Mutating a minibinder against an iron dependent repressor protein

The target is the iron dependent repressor DNA binding domain protein from Peptoniphilus, possibly a single domain of it.

Target sequence: MYKLNLTKVQIEHLLFIKNKKENVTITQTARRFECSKVNSKKILDRMIVVGVLYKEENNYKLTDIGKDLADFYDKSLEKNKYLFEKLLNVGEETAEKVSIDLMTKENTELEESIDRKFNILKRINDFEGPIAGTDLSEILPQGRYKLDFIIKKADEEINNSFIEDSMAIKGFETVAYLNICKESYIELFAKTINKSQGGYLKKGIATKLFFYEKGQEIEIDSKNKTFIIPLSIIDYWSKLDELILISSLHFTIKAQVGINTHSNVTNFIFVVNLCSV

Starting binder sequence: SDAEREAIRQRIAWLRYLRRALKQALRDRDDDDDDDDDDFRDSKRNLRFVIRRTERAIDRLEALLQ

Computed backbone of the complex, before any changes:
Amino acid sequence: MYKLNLTKVQIEHLLFIKNKKENVTITQTARRFECSKVNSKKILDRMIVVGVLYKEENNYKLTDIGKDLADFYDKSLEKNKYLFEKLLNVGEETAEKVSIDLMTKENTELEESIDRKFNILKRINDFEGPIAGTDLSEILPQGRYKLDFIIKKADEEINNSFIEDSMAIKGFETVAYLNICKESYIELFAKTINKSQGGYLKKGIATKLFFYEKGQEIEIDSKNKTFIIPLSIIDYWSKLDELILISSLHFTIKAQVGINTHSNVTNFIFVVNLCSV
Amino acid sequence: SDAEREAIRQRIAWLRYLRRALKQALRDRDDDDDDDDDDFRDSKRNLRFVIRRTERAIDRLEALLQ
């Protein structure tokens, strides 16, 4: 493993030399880092001993190992700064300093996690405005993700000061899943609930979901108590911020209670938390 | 402009509605939660996080109207 325990100062010097793309002298280095020429020479000569620099006349240059390591740190710095600036609203100078501190130690789990989050958040930032329903498959890696949702009565206006509980939420398990694959979809799980009908307690279960598209009613039937909702029917994911996507979808829920069928017009609100993916 | 301010007010109203709906969902899950499994706990934690982000978004927009 060529992974060396470079100090923050050594990483900063490595990146400085890489970014200059030209020969670097002790005088240039001392000026950049506001230290004495004696101190700069000591740092640069130590980096020769480490194997990341070599000296040609009065110039310091990257070895092949030094180039590979500088490229690695440069890419890592870009990702770390992006996350600190976008997630924490930290100024560029502070984000850079903290990012370099993180890179002084090898941490594969952190590096992979940062890479995954960077790619997701950058893709979201590249969308202007709402994200089309199926475009979420281009942002998230393939996988099965826990999905939060809420169900409210469809006739509630945005300006209402009070939201009443929809009994329809009790007809579904609280855990849903978002499946990112070739044909992405949401899994909802119906559950049996007790309902009073004519003074008797009867079991009810949602069996059908209906929505309207271009004036046409589209039906989704459950199979083994599971509804499969293709992402193609979701018009847009609205960005609350860089981390949270929201979409709403009107469904008419039809439930079987004994031999009777009951309908409820509802609004499902789906919540994607990118911190959880 | 007056149009921009009205759009901000409408967005704030929508976000306040969303916050109320999320808080209701969290209360419903607290009332129905008789088990301690990780999936249910994770869902409640995620709802609390989304509520906090919604509140921040409201605060930012209200500051723009000042």

All structures here are computed rather than measured, and each change in binding reflects how a structure prediction model rates that mutant's interface.

What happens when the binder takes Tyr17→Met, Arg20→Gln and Ala57→Lys? In its first helix, Tyr17 rests against the target's Lys152, Ile158 and Ile163, while Arg20 hydrogen-bonds to the backbone of target Asn160. Ala57, in the second helix, grazes target Leu240.

Prediction: The mutant performs about the same in silico, so the starting sequence remains the working design. Met17 only brushes Lys152, Gln20 loses its hold, and Lys57 lies against Leu240. Either the lost contacts matter little or the added packing offsets them.

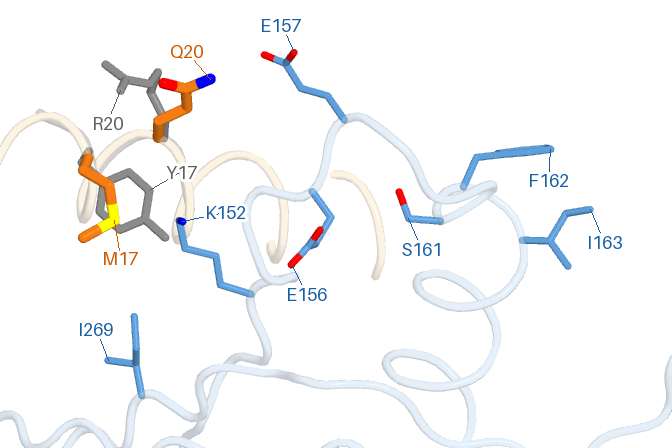
Tyr17→Met and Arg20→Gln near target Lys152, Ser161 and Ile163, with old side chains gray, new ones orange and target residues blue. These views use one predicted model apiece and draw its polar contacts as dashes; the text counts only contacts that most of the models share.

How do Arg20→Leu, Asp39→Lys and Asn46→Leu fare? Besides Arg20's backbone bond, these involve Asp39's salt bridge with target Lys146 and Asn46's hydrogen bond to target Ser276.

Prediction: The mutant is far less likely to bind, by the model, which cannot place it reliably. Leucine side chains cannot hydrogen-bond, and Lys39 would face another positive charge. Any of these changes could contribute.

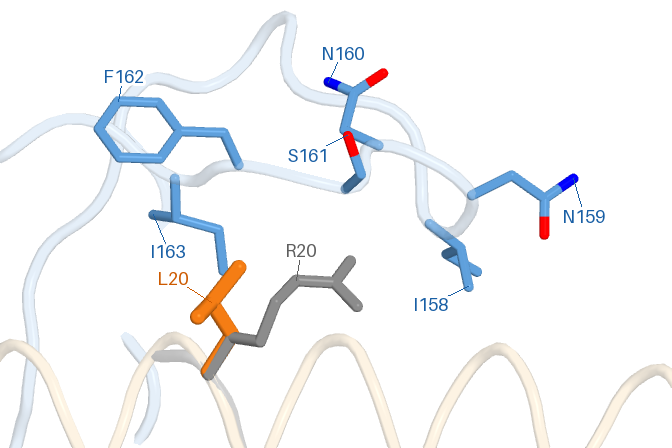
Arg20→Leu, overlaid on the earlier design's pose, near target Ile158, Asn160 and Ile163.

What follows from Leu22→Met, Phe40→His and Val50→Ile? Leu22 skims the target's Ile150 and Val271, Phe40 leans on its Thr174, and Val50 nestles against its Ile244 and Val271.

Prediction: Modelled binding hardly changes, and the working design stays. Met22 and His40 make only light contact. Ile50 keeps Val271 and meets target Asp148, which loses its hydrogen bond from binder Ser43. These fairly conservative swaps seem to rearrange contacts without net benefit.

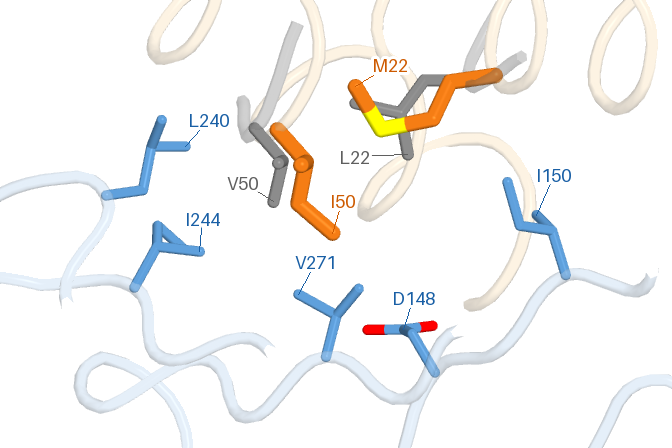
Val50→Ile and Leu22→Met beside target Asp148, Ile150, Ile244 and Val271.

What do Asp39→Asn and Ala57→Val do? Both lie in the second helix, where Asp39 pairs with target Lys146 and Ala57 just reaches target Leu240.

Prediction: This mutant is a better predicted binder and becomes the working design. Asn39 hydrogen-bonds to Lys146, and Val57 sits firmly against Leu240. A neutral partner appears sufficient for the lysine, and valine offers the leucine more nonpolar surface, though neither mutation is tested alone.

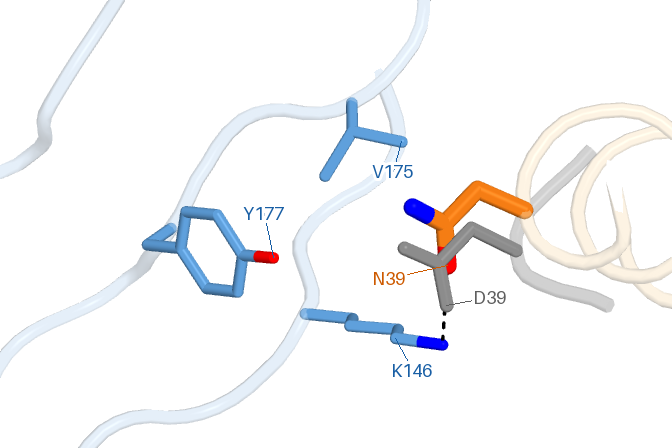
Asp39→Asn with target Lys146, Val175 and Tyr177.

How does the new working design respond to Arg20→Gln and Arg53→Val? Arg20 now bonds to the backbone of target Ile158. Arg53 lies along the target's Leu243 and Ile244 and forms salt bridges with its Asp241 and Glu242.

Prediction: The mutant is predicted to bind more weakly. Val53 contacts Leu240 and Ile244 but has no charge for the acidic loop, although binder Arg60 picks up Asp241. Gln20 keeps only glancing contacts. Since it was tolerated earlier, losing Arg53 is the likelier cause.

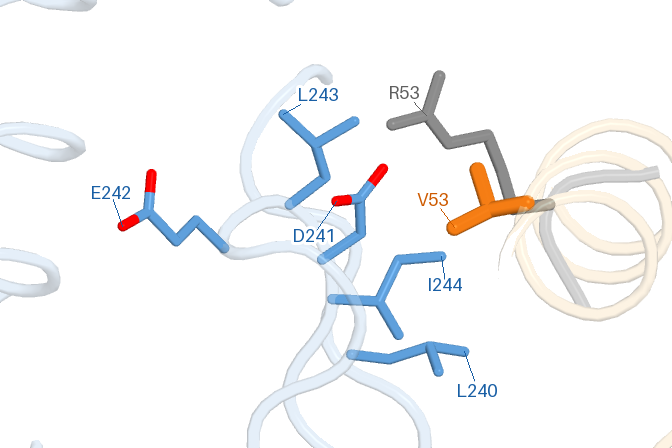
Arg53→Val beside the target stretch from Leu240 to Ile244.

What is the effect of Arg20→Trp and Ala21→Ile? Arg20 holds the backbone of target Ile158, and its small neighbor Ala21 sits against target Lys152.

Prediction: The pair underperforms in silico. Trp20 finds no lasting partner, while Ile21 keeps Lys152 and reaches target Ile269. The extra nonpolar contact may not repay the lost hydrogen bond, or the bulk may fit poorly.

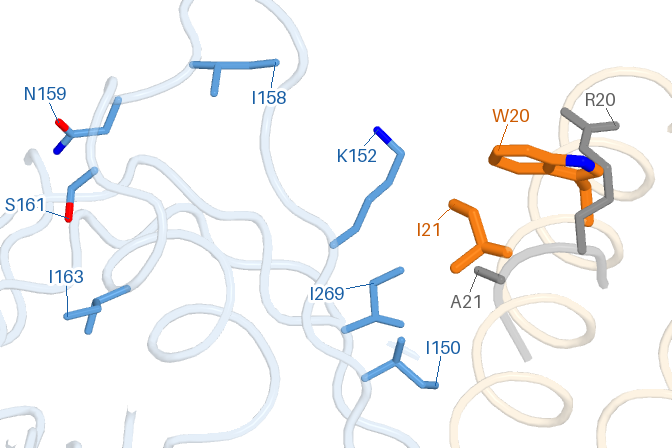
Ala21→Ile and Arg20→Trp near target Lys152, Ile158 and Ile269.

Where do Arg20→Ser and Gln24→Glu leave the design? Arg20 supplies that same backbone bond, and Gln24, one helical turn along, brushes target Ile163.

Prediction: The model finds binding about equally likely, and neither mutation is kept. Ser20 makes no stable contact, while Glu24 forms a salt bridge with target Lys152. The new charge pair may balance the losses, which include binder Ser43's bond to target Asp148.

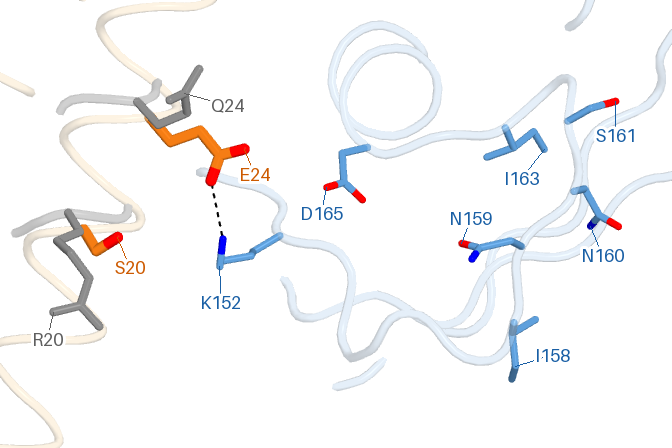
Arg20→Ser and Gln24→Glu near target Lys152, Ile158 and Ile163.

What comes of Gln24→Thr, Phe49→Val and Arg53→Tyr? Gln24 has only its light contact with target Ile163. Phe49 covers the target's Ile244, Asn273 and Cys275, and Arg53 pairs with its Asp241 and Glu242.

Prediction: The result is a much poorer predicted binder, with no dependable placement on the target. Removing a broad ring and a positive charge from adjacent turns probably undermines this end of the second helix's contact surface.

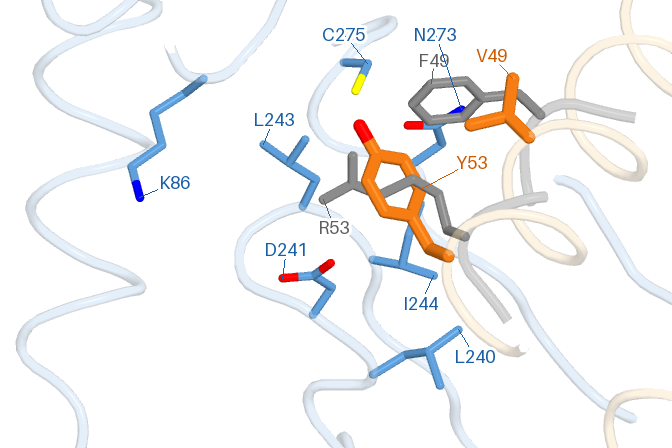
Arg53→Tyr and Phe49→Val with target Asp241, Ile244, Asn273 and Cys275.

How do Phe40→Ser and Asn46→Tyr affect binding? Phe40 rests on target Thr174, and Asn46 now hydrogen-bonds to target Asp148.

Prediction: Binding becomes far less likely, by the model, and the complex is too uncertain to read. Serine gives up nonpolar surface, and tyrosine may be too large for the asparagine's site. The earlier Leu46 mutant fell similarly, which suggests Asn46 matters, though both carry other mutations.

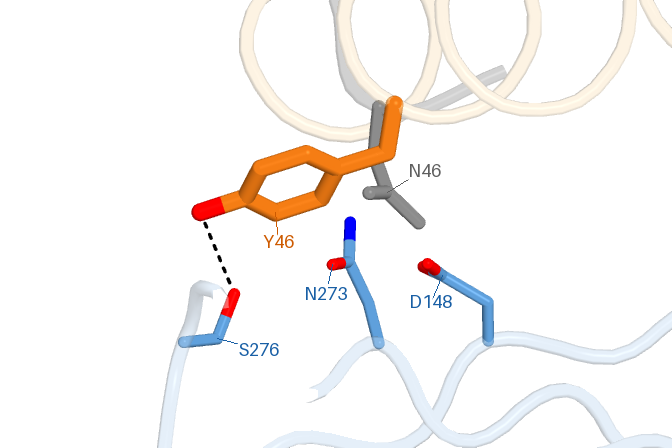
Asn46→Tyr among target Asp148, Asn273 and Ser276.

What about Leu18→Thr and Ala25→Met in the first helix? Leu18 lies against the target's Ile246 and Ile269, and Ala25 against its Ile150.

Prediction: This mutant underperforms badly in silico, and the model settles on no clear binding mode. Threonine is shorter and more polar than suits a pair of isoleucines, while methionine may crowd a spot where alanine already meets the target.

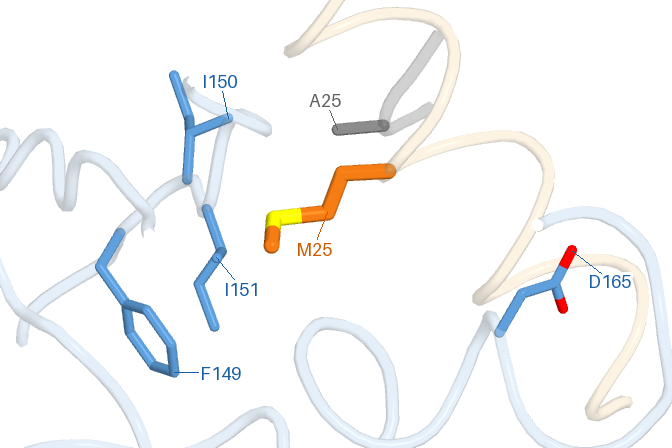
Ala25→Met near target Phe149, Ile150 and Asp165.

What results from Arg11→Gln, Ala25→Gly and Asp28→Asn? Arg11 skims the target's Lys239 and Leu240, Ala25 meets its Ile150, and Asp28 sits close to the like-charged target Asp165.

Prediction: Expected binding is essentially level, so the working design stands. Gln11 loses contact, Gly25 grazes Ile150 and Asp165, and Asn28 hydrogen-bonds to Asp165. Relieving the repulsion may compensate for small losses elsewhere.

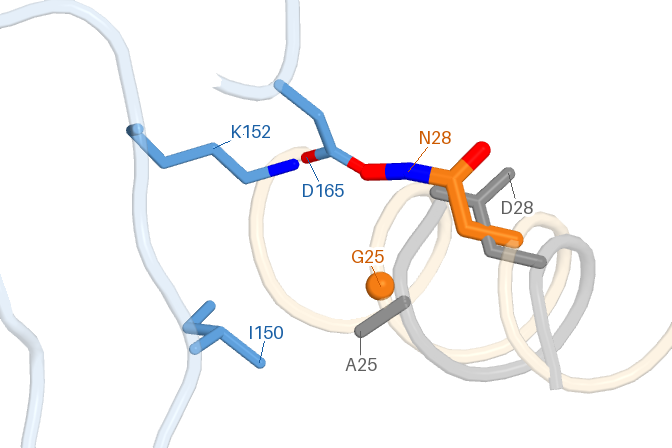
Ala25→Gly and Asp28→Asn beside target Ile150, Lys152 and Asp165.

How does the second helix take Asn39→Ile, Val50→Tyr and Thr54→Leu? Asn39 bonds to target Lys146, Val50 contacts target Ile244 and Val271, and Thr54 brushes target Leu240.

Prediction: The model expects weaker binding. Ile39 shifts to target Val175, Leu54 presses against Leu240, and Tyr50 adds contact with target Asn273 and a hydrogen bond to target Asp148. However, binder Asp42 loses Lys146 and binder Ser43 loses Asp148. The larger side chains appear to come at the expense of useful polar pairings.

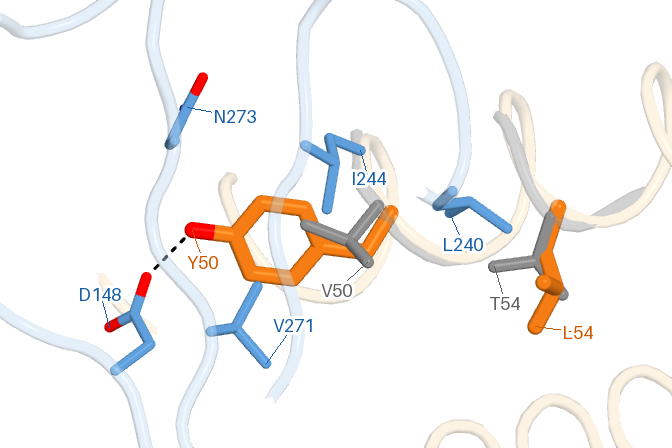
Val50→Tyr and Thr54→Leu with target Asp148, Leu240, Ile244 and Val271.

What changes with Phe49→Val and Val57→Met? Phe49 spans the target's Ile244, Asn273 and Cys275, and Val57 sits against its Leu240.

Prediction: The mutant is a poorer predicted binder. Val49 loses Ile244 and scarcely reaches the rest of that patch, Met57 moves to target Asp241, and binder Arg53 loses its bridge to target Glu242. Valine is probably too small to replace the ring, though Met57 may share the blame.

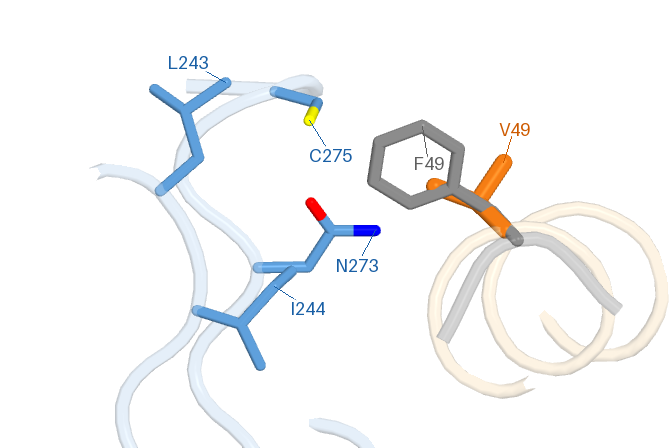
Phe49→Val facing target Leu243, Ile244, Asn273 and Cys275.

How do Leu15→Phe, Arg20→Pro and Asp42→Leu turn out? Leu15 grazes target Leu240, Arg20 bonds to the backbone of target Ile158, and Asp42 forms a salt bridge with target Lys146.

Prediction: The model rates binding as much less likely and offers no trustworthy arrangement. Proline tends to disrupt a helix, and leucine cannot pair with the lysine's charge. Either could explain the drop, and Phe15's role is unknown.

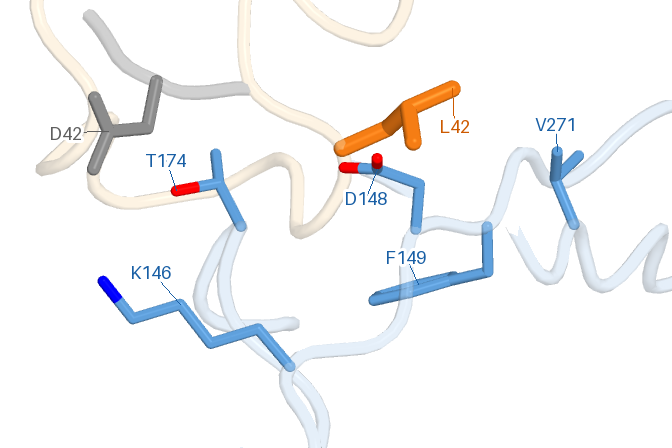
Asp42→Leu, overlaid on the earlier design's pose, near target Lys146, Asp148 and Thr174.

What happens with Arg11→Ser and Asn39→Asp, the latter restoring the starting residue? Arg11 lightly contacts the target's Lys239 and Leu240, and Asn39 hydrogen-bonds to its Lys146.

Prediction: The mutant is predicted to bind far more weakly. Ser11 has no steady partner, Asp39 regains its salt bridge and meets target Val175, and binder Tyr17 leaves target Ile158. These contacts do not explain so large a fall. The result fits a preference for Asn39, but Ser11 may also contribute.

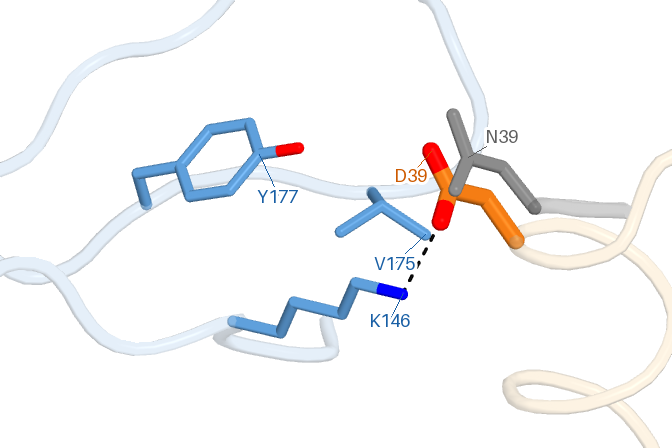
Asn39→Asp with target Lys146, Val175 and Tyr177.

What do Trp14→Phe and Arg20→Asn bring? Trp14 currently just skims target Ile269, while Arg20 reaches the backbone of target Ile158.

Prediction: This combination underperforms in silico. Phe14 settles against target Ile246, and the shorter Asn20 holds nothing consistently. The lost bond may count, but other mutants go without it and stay level, so the smaller ring could also matter.

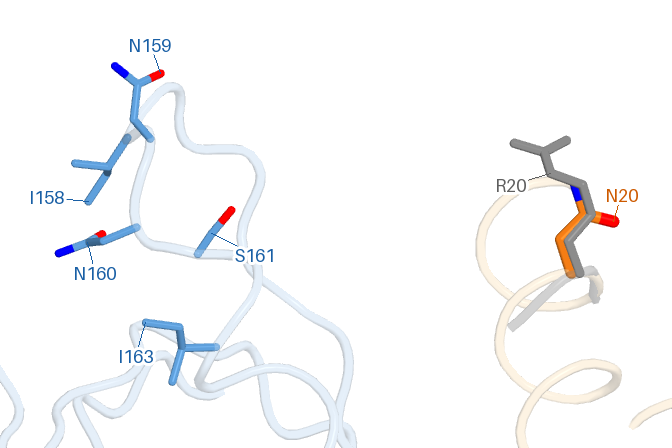
Arg20→Asn beside target Ile158, Asn160 and Ile163.

How do Gln24→Glu, Ala25→Gly and Phe40→Leu work together? Gln24 brushes target Ile163, Ala25 lies against target Ile150, and Phe40 rests on target Thr174.

Prediction: The mutant is predicted to bind more tightly and becomes the working design. Glu24 bridges to target Lys152, this time with Arg20 retained. Gly25 only grazes Ile150, which binder Leu47 now contacts, and Leu40 keeps Thr174. The salt bridge is a plausible contributor, but no mutation is isolated.

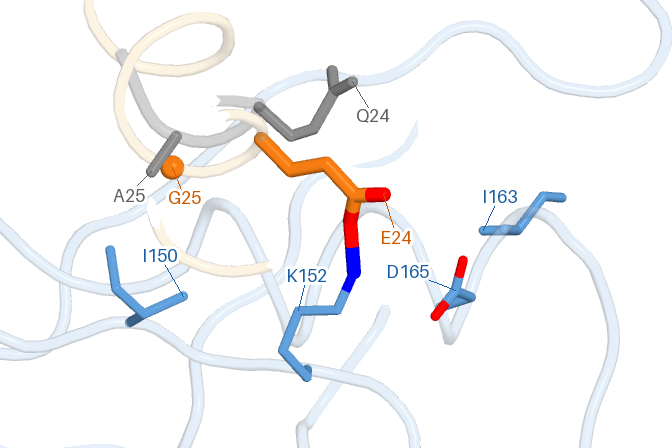
Gln24→Glu and Ala25→Gly near target Ile150, Lys152 and Ile163.

This last working design is the best overall, carrying Gln24→Glu, Ala25→Gly, Asp39→Asn, Phe40→Leu and Ala57→Val. It is a far better predicted binder than the start, and the model is confident of its interface.

Final binder sequence: SDAEREAIRQRIAWLRYLRRALKEGLRDRDDDDDDDDDNLRDSKRNLRFVIRRTERVIDRLEALLQ

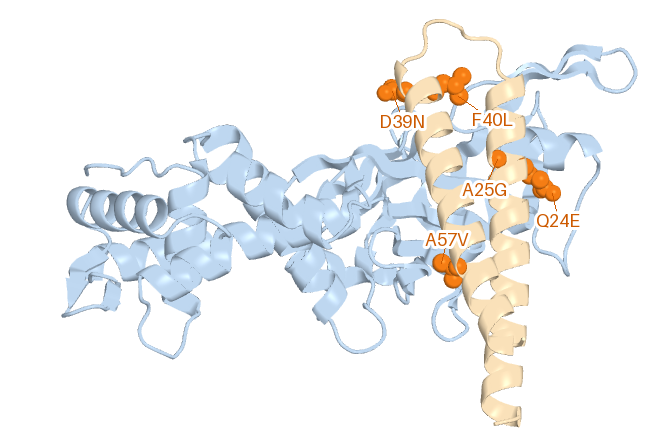
The whole final complex, with the target pale blue, the binder pale orange and side chains that differ from the start as orange spheres.

What does this target want from a binder? Although the mutations always come in combination, the predictions favor nonpolar packing flanked by matched polar groups. On the binder's second helix, that means a broad ring at 49 over target Ile244, Asn273 and Cys275, a compact nonpolar residue at 50 against target Val271, and Arg53 for target Asp241 and Glu242. Binder Asn39 and Asp42 serve target Lys146, Ser43 and Asn46 serve target Asp148, and leucines at 40 and 47 meet target Thr174 and Ile150. On the first helix, the predictions favor Trp14 and Leu18 against target Ile246, small residues at 21 and 25, and Glu24 opposite target Lys152. Arg20 is sometimes dispensable, but no mutant replacing it comes out ahead.

The predictions argue against shrinking binder Phe49 or Leu18, removing the charge at 42 or 53, putting bulky residues at 25 or 46, placing lysine opposite target Lys146, and introducing proline within a helix.